# Reshaping a minibinder against a Streptomyces acetyltransferase

The target, a GNAT family acetyltransferase from Streptomyces sp. PsTaAH-137: MNCGPNAIRTDTVGTTGLLAVERKESRDVIGYCGLIDTGRGATGEPEIAFELLKRSQRRGYATEASLAVLEWARSSGYERLWATVWDWNTASRRVLAKIGFTETDRKEVDPVRGTTLFVTLRL

The starting minibinder, 87 residues long: QNPPLEPKDVKALVELLEKGGVTGDELVERAKNLAEKSSEFKEYYRSVKYVIPVAKELGPEAEERALRRLKFSLRQLVKELEKKQNQ

A model of the two together, with the target as the first chain:
């Protein structure tokens, strides 16, 4: 279990803010992390999202990838990012909290699928 | 010595994605063609080439989200290219 010791390539985030999450040791791409404009927030306040293949989750990769995208966003002049996450998705919630996102009052309830939490980070 | 990447060519890809109906495979093909024309686009093409297969493995909803992220990245590239032209 490895969080933060350069397990993935992050040099490819530098021009566009989208990271294909490539592990250095095995040289395979196991996910991606980037920004998305969902239309749910103010202009210039995009959402960050990461998605990893199931077998690669819970290994610190999402944290490392998200920190690289955050640094790109900061250097690119973004002042605030959002993220959305299911309330039951404890792994993603943990990553978001670890990288500095905080919960807001905004939620969207789906009686079948659960509650979408909106979290935010000022850069 | 490749010609410089023009904002108009990247904007064409953004417009295609905004209209909808573009598959991940179609985006990969179009990004490949643009990267062959202008080597400046090769980094973006590499991102598309690797992201789309992962998104497909995750499912069609994930592929749609991946296309939206790729569109966001194209818009950032347009902004960077337009800054370069104005210097």

The site is largely a β-sheet surface, with the target's Leu18, Ala20, Tyr32 and Ile36 bordered by Val29 and Leu53 in loops and by the charged Glu51 and Arg55. The binder lays its third and fourth helices across it. All structures and binding outcomes here are predictions, with no experimental measurement behind them.

## 1. p.Ser47Trp/p.Ala62Glu

This mutant is predicted to diminish binding sharply. In the binder's third helix, Trp47 reaches the target's Leu18 and Ile36, where serine only grazed Leu18. In the fourth, Ala62, whose backbone hydrogen-bonded to the target's Tyr32, becomes a glutamate pressed against the target's Glu51. The binder shifts, and either bulk or charge repulsion could be responsible.

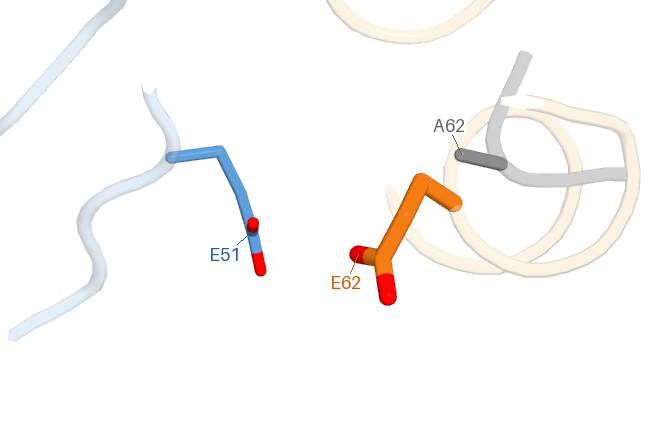
p.Ala62Glu beside the target's Glu51, with the old binder overlaid on the new placement; the old side chain is gray, the new one orange and target residues blue. Only one of the repeated predictions is pictured each time, with dashes for its possible hydrogen bonds; the text follows the consensus of the predictions, so the two can differ.

## 2. p.Ser73Asp

Predicted affinity falls steeply. The binder's Ser73, in the fourth helix, rests on the target's Thr16 and hydrogen-bonds to its backbone. With aspartate, the binder cannot be placed reliably. A larger, charged group is probably hard to bury so close to this loop.

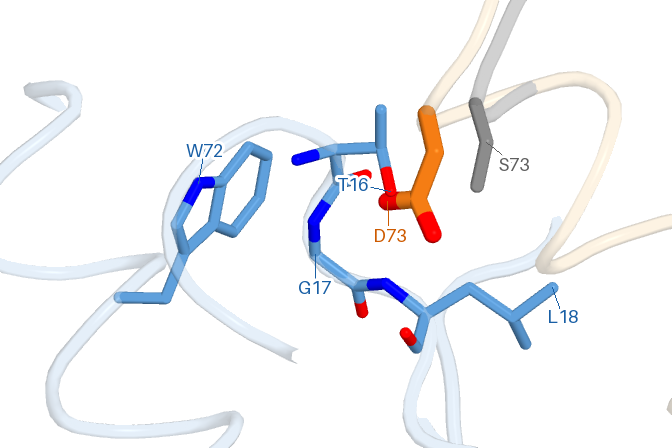
p.Ser73Asp overlaid on the earlier placement, with the target's Thr16, Gly17, Leu18 and Trp72.

## 3. p.Arg65His

This replacement is predicted to be neutral, and the starting design stays. The binder's Arg65 forms a salt bridge with the target's Glu51, whereas histidine only brushes Ile36. Compensation may come from a new salt bridge between binder Glu61 and target Arg113, and a hydrogen bond from binder Arg69 to the backbone of target Ala49.

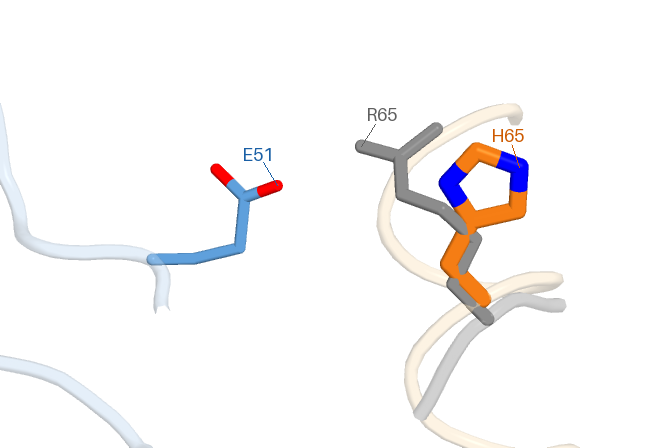
p.Arg65His near the target's Glu51.

## 4. p.Glu57Phe/p.Arg65Tyr

The modelled interaction gets much weaker. The binder gives up the side chains that pair with the target's Arg55 and Glu51, respectively, and no dependable arrangement of the complex emerges. Neither aromatic ring can supply the lost charge, but their separate effects are unresolved here.

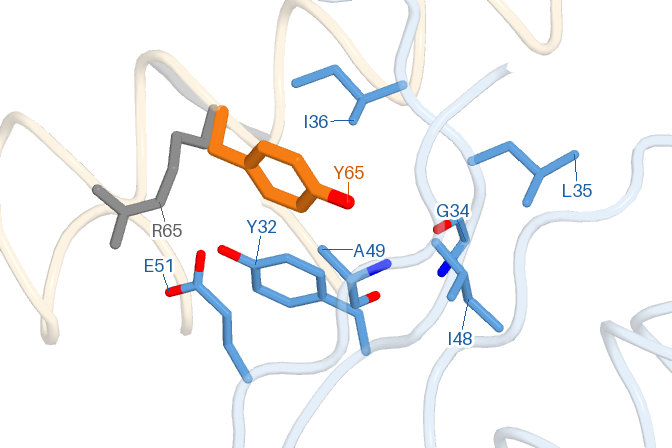
p.Arg65Tyr overlaid on the earlier placement, with target residues including Tyr32, Ile36 and Glu51.

## 5. p.Glu57Tyr

On its own, this replacement is expected to reduce affinity severely, again leaving the binder's position uncertain. Glu57, in the binder's third helix, lies against the target's Leu53 while pairing with Arg55. Tyrosine could offer a nonpolar surface but no salt bridge, which suggests that the charge matters.

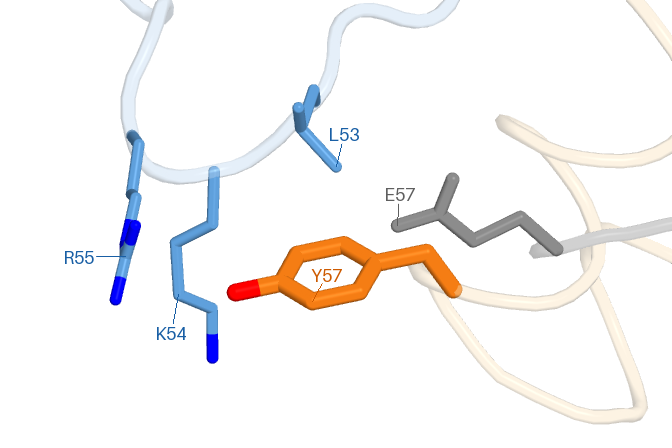
p.Glu57Tyr with the target's Leu53, Lys54 and Arg55.

## 6. p.Arg46Met/p.Tyr50Ile

Together these third-helix replacements are predicted to be deleterious. The binder's Arg46 paired with the target's Glu22, though near the like-charged Arg9; methionine finds no lasting partner. Ile50 touches the target's Ala20 instead of Val29. The binder moves, and its Val51, Val54 and Ala66 lose packing, perhaps the real cost.

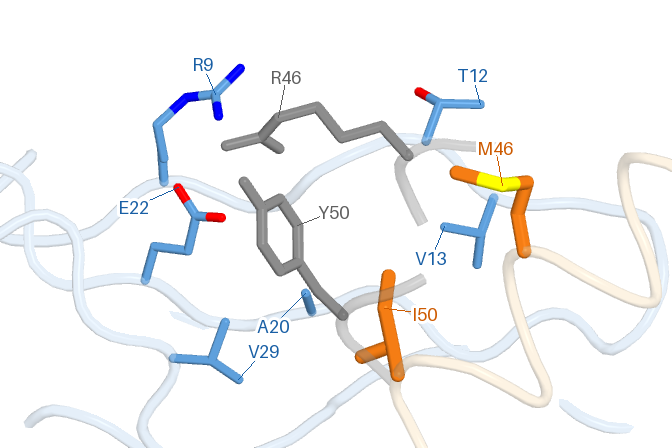
p.Arg46Met/p.Tyr50Ile among target residues including Arg9, Ala20, Glu22 and Val29.

## 7. p.Tyr50Asp

Predicted affinity rises, making this mutant the best design so far. The binder's Asp50 still touches the target's Val29, while binder Val54 and Leu58 gain packing on target Ile30 and Glu51. Binder Arg46 no longer sits near target Arg9.

Yet the aspartate approaches the target's acidic Glu22, and binder Arg46 and Arg69 lose their salt bridges. A shorter side chain may let the helix settle better, but the contacts do not fully explain the gain.

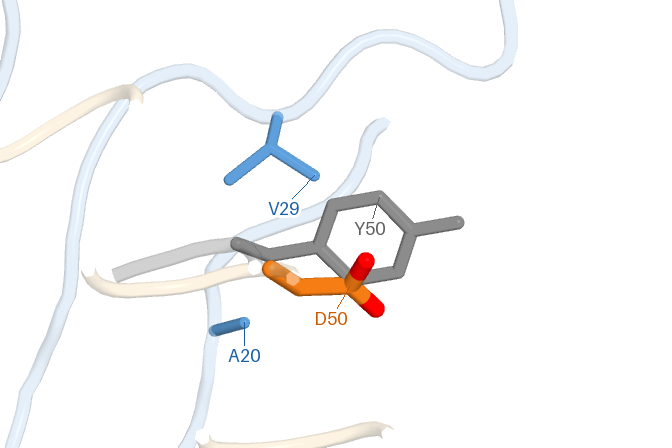
p.Tyr50Asp with the target's Ala20 and Val29.

## 8. p.Ser47Pro/p.Arg65His

Against the new best design, this pair is predicted to diminish binding. The binder's Pro47 grazes the target's Leu18 much as serine did, while His65 abandons Glu51 and just reaches Trp86, and the binder shifts. Histidine was tolerated earlier, so proline's disruption of helical hydrogen bonding is a suspect, although the background now differs too.

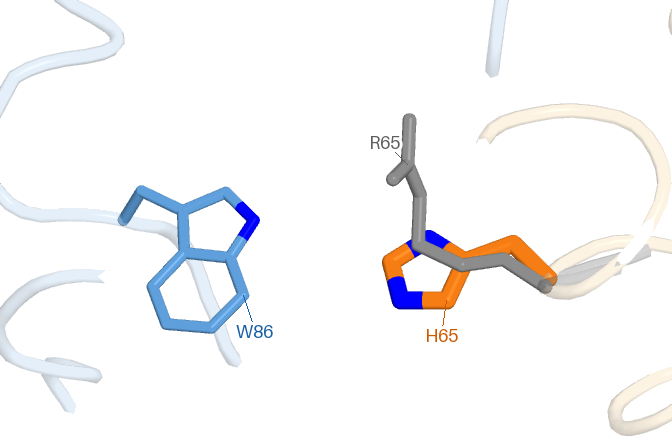
p.Arg65His near the target's Trp86, with the old binder overlaid on the new placement.

## 9. p.Arg69His/p.Phe72Gln

The modelled interaction gets weaker. In the binder's fourth helix, Arg69 lay across the target's Tyr32, Gly34 and Ile36; histidine keeps Ile36 and meets Leu18 instead. The binder's Phe72 covered the target's Leu35, Ile36, Asp37 and Pro46, whereas glutamine scarcely reaches Asp37. Reduced surface coverage at either position could account for the loss.

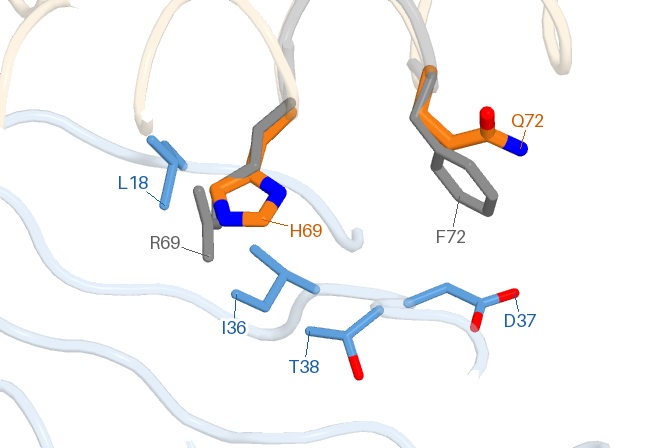
p.Arg69His/p.Phe72Gln with the target's Leu18, Ile36, Asp37 and Thr38, the old binder overlaid on the new placement.

## 10. p.Lys71Leu

Predicted affinity holds steady, and the replacement is not kept. Neither lysine nor leucine at this fourth-helix position of the binder engages the target consistently, so the added hydrophobicity apparently has nothing to work on.

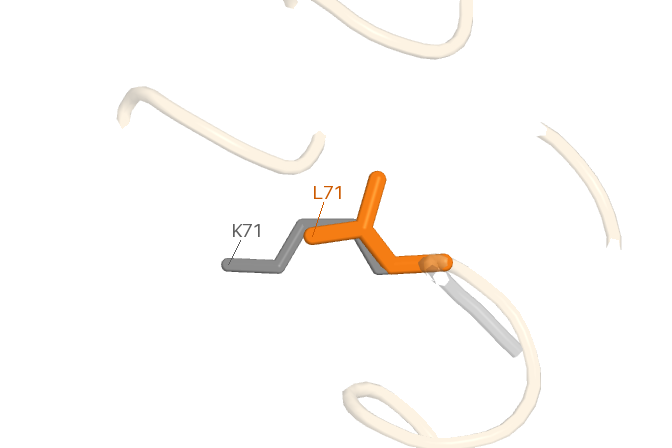
p.Lys71Leu, with no target residue near enough to draw.

## 11. p.Ser73Phe/p.Gln76Leu

This mutant is predicted to be strongly deleterious. The binder's Phe73 presses on the target's Thr16 and Leu18, which serine now only skims. Leu76 exchanges glutamine's hydrogen bond to the target's Tyr78 for packing on Trp72. Crowding by the ring or the missing hydrogen bond may outweigh the extra nonpolar contact.

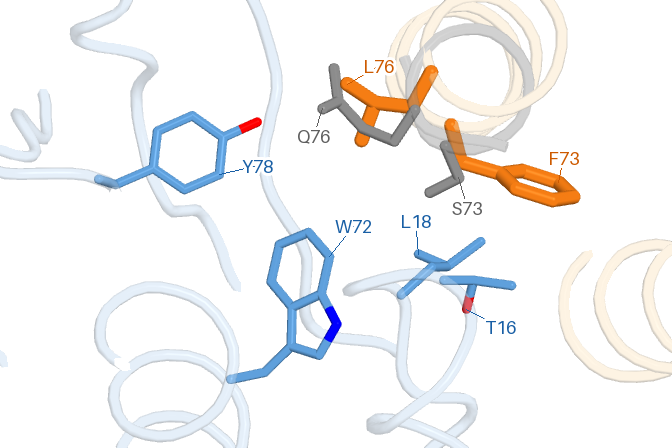
p.Ser73Phe/p.Gln76Leu with the target's Thr16, Leu18, Trp72 and Tyr78.

## 12. p.Ser73Ala

Alanine is predicted to boost binding and joins Asp50 in the best design so far. The binder's Ala73 sits against the target's Thr16 and Leu18 more closely than serine did. A methyl group favors helix formation and buries neither charge nor bulk. A tight, nonpolar niche would also fit the results with aspartate and phenylalanine.

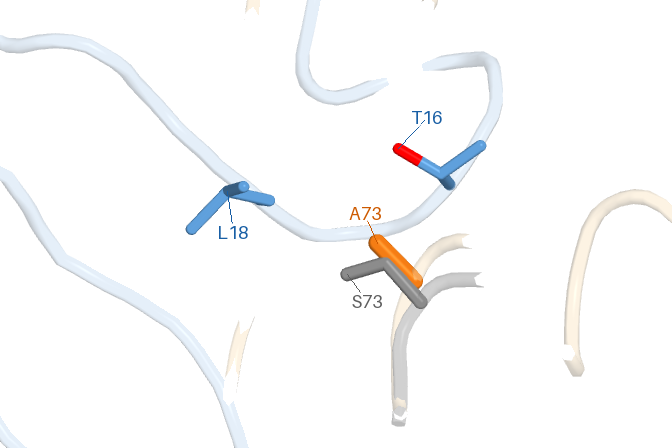
p.Ser73Ala with the target's Thr16 and Leu18.

## 13. p.Arg65Phe

Here predicted affinity drops a long way. The binder's Phe65 forfeits the salt bridge to the target's Glu51 and hardly meets Ile36, while binder Val54 leaves target Ile30. Histidine once lost that bridge without penalty, so the cause may be a wholly nonpolar ring near an acid, with no compensating contacts.

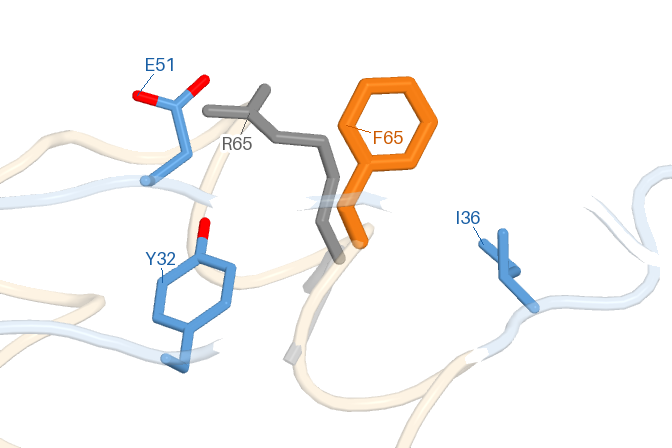
p.Arg65Phe with the target's Tyr32, Ile36 and Glu51.

## 14. p.Ala62Lys/p.Lys79Gln

The modelled interaction is essentially unchanged, and neither replacement is retained. The binder's Lys62 forms a salt bridge with the target's Glu51 in place of alanine's backbone hydrogen bond to Tyr32. Gln79 loses lysine's faint contact with the target's Tyr78. The binder shifts, giving up some packing on target Ala20 and Val29, which may offset the new ion pair.

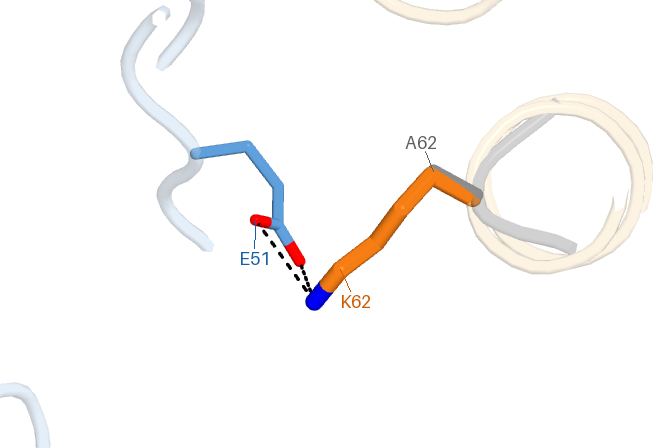
p.Ala62Lys beside the target's Glu51, with the old binder overlaid on the new placement.

## 15. p.Tyr44Lys/p.Pro53Met

This pair is expected to enhance affinity, and both enter the best design so far. Neither original third-helix residue holds a persistent contact in the preceding design. Now the binder's Lys44 skims the target's Thr16 and Gly17, and Met53 rests on Val29.

The binder repositions: its Ser47 hydrogen-bonds to the backbone of target Leu18, its Val51 moves from Ala20 to Leu18, and its Val54 from Val29 to Tyr32. Removing proline may also regularize the helix, though neither replacement can be credited alone.

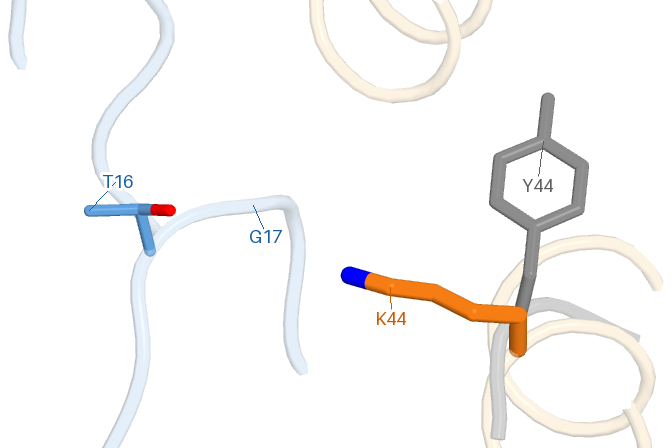
p.Tyr44Lys near the target's Thr16 and Gly17, with the old binder overlaid on the new placement.

## 16. p.Glu57Asp/p.Ala66Glu

A large fall in affinity is predicted. The binder's Asp57 still touches the target's Leu53 but no longer pairs with Arg55, presumably being too short. Glu66 packs against and hydrogen-bonds to the target's Tyr32, which alanine only brushed. The binder shifts and its Arg69 loses Tyr32, so the new contact may simply displace a better one.

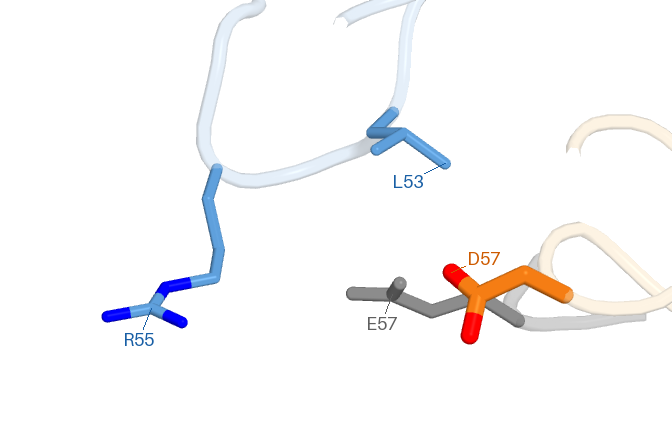
p.Glu57Asp with the target's Leu53 and Arg55.

## 17. p.Asp50Trp/p.Arg69Tyr

These replacements are predicted to diminish binding greatly. The binder's Trp50 keeps the target's Val29 but trades Ala20 for Glu22. Tyr69 spreads over the target's sheet, yet lacks arginine's hydrogen bond to Tyr32 and salt bridge to Glu51. Binder Ser47 and Val51 also leave target Leu18, and binder Met53 leaves Val29. Added aromatic surface seems a poor substitute for these interactions.

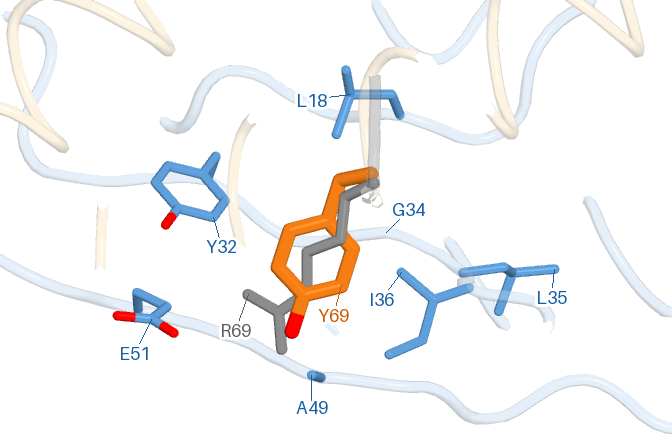
p.Arg69Tyr with target residues including Leu18, Tyr32, Ile36 and Glu51, the old binder overlaid on the new placement.

## 18. p.Leu70Val

The replacement is predicted to be neutral and is not carried forward. The binder's Leu70, in the fourth helix, rests on the target's Leu18, which the shorter valine only just reaches. The binder shifts and its Val51 regains target Ala20, perhaps helping to balance the lost packing.

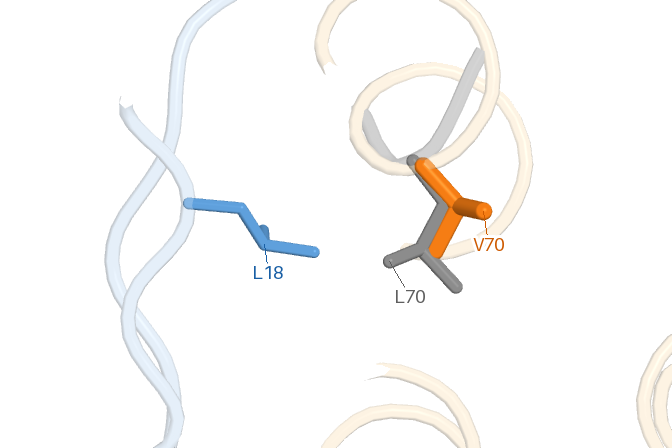
p.Leu70Val beside the target's Leu18, with the old binder overlaid on the new placement.

## 19. p.Ala62Ser

Predicted affinity stays level, so alanine remains. The binder's Ser62 hydrogen-bonds to the target's Glu51, where alanine made only glancing contact. The bond may do little more than repay the cost of stripping water from both groups.

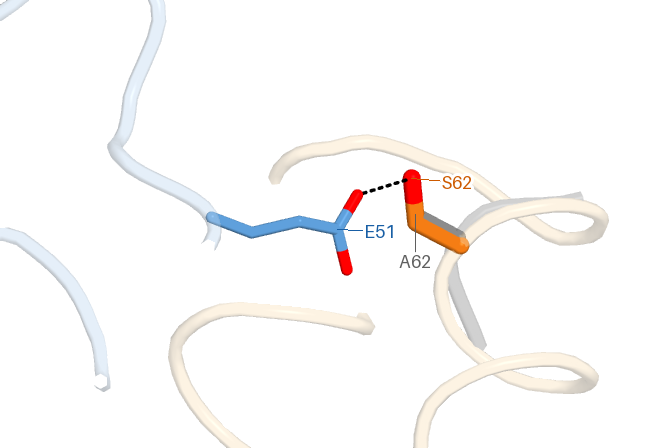
p.Ala62Ser with the target's Glu51.

## The resulting design

The best design overall is mutant 15, which carries p.Tyr44Lys/p.Tyr50Asp/p.Pro53Met/p.Ser73Ala. Its interface is modelled with confidence, and its predicted binding is far stronger than that of the starting design.

Its sequence: QNPPLEPKDVKALVELLEKGGVTGDELVERAKNLAEKSSEFKEKYRSVKDVIMVAKELGPEAEERALRRLKFALRQLVKELEKKQNQ

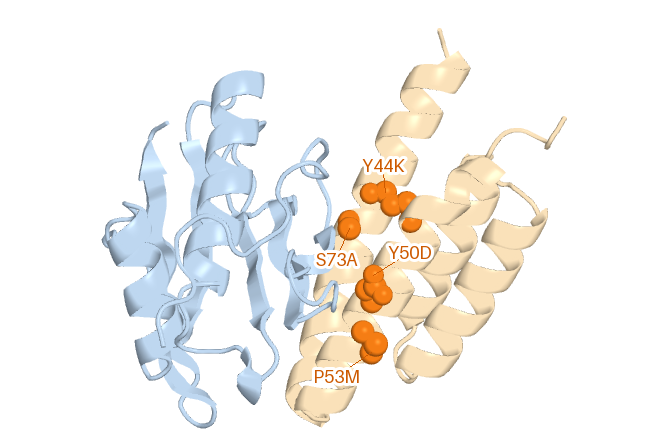
The final complex, with the target pale blue, the binder pale orange and side chains that differ from the start shown as orange spheres.

## What the target wants

The predictions favor a binder whose Val51, Val54, Leu58 and Leu70 form a nonpolar face over the target's Leu18, Tyr32 and Leu53, with valine tolerated at 70. Around that face, they favor long charged side chains: binder Glu57 for target Arg55, and binder Arg65 and Arg69 for target Glu51, with Arg69 also engaging Tyr32. Binder Phe72 adds coverage at target Asp37 and Thr38, though it was never varied alone.

Small residues suit the binder's closer approaches: alanine at 73, aspartate at 50 and, on less direct evidence, serine at 47 and alanine at 66. Lys44 and Met53 are favored as a pair, while extra polar contacts from binder position 62 bring no predicted gain.

The changes to avoid are charge or bulk at binder position 73 and aromatic rings such as tyrosine at 57 or phenylalanine at 65. Judging only from paired replacements, the predictions also disfavor shortening Glu57, replacing Arg69, putting tryptophan at 47 or 50, and bringing an acid up to the target's Glu51.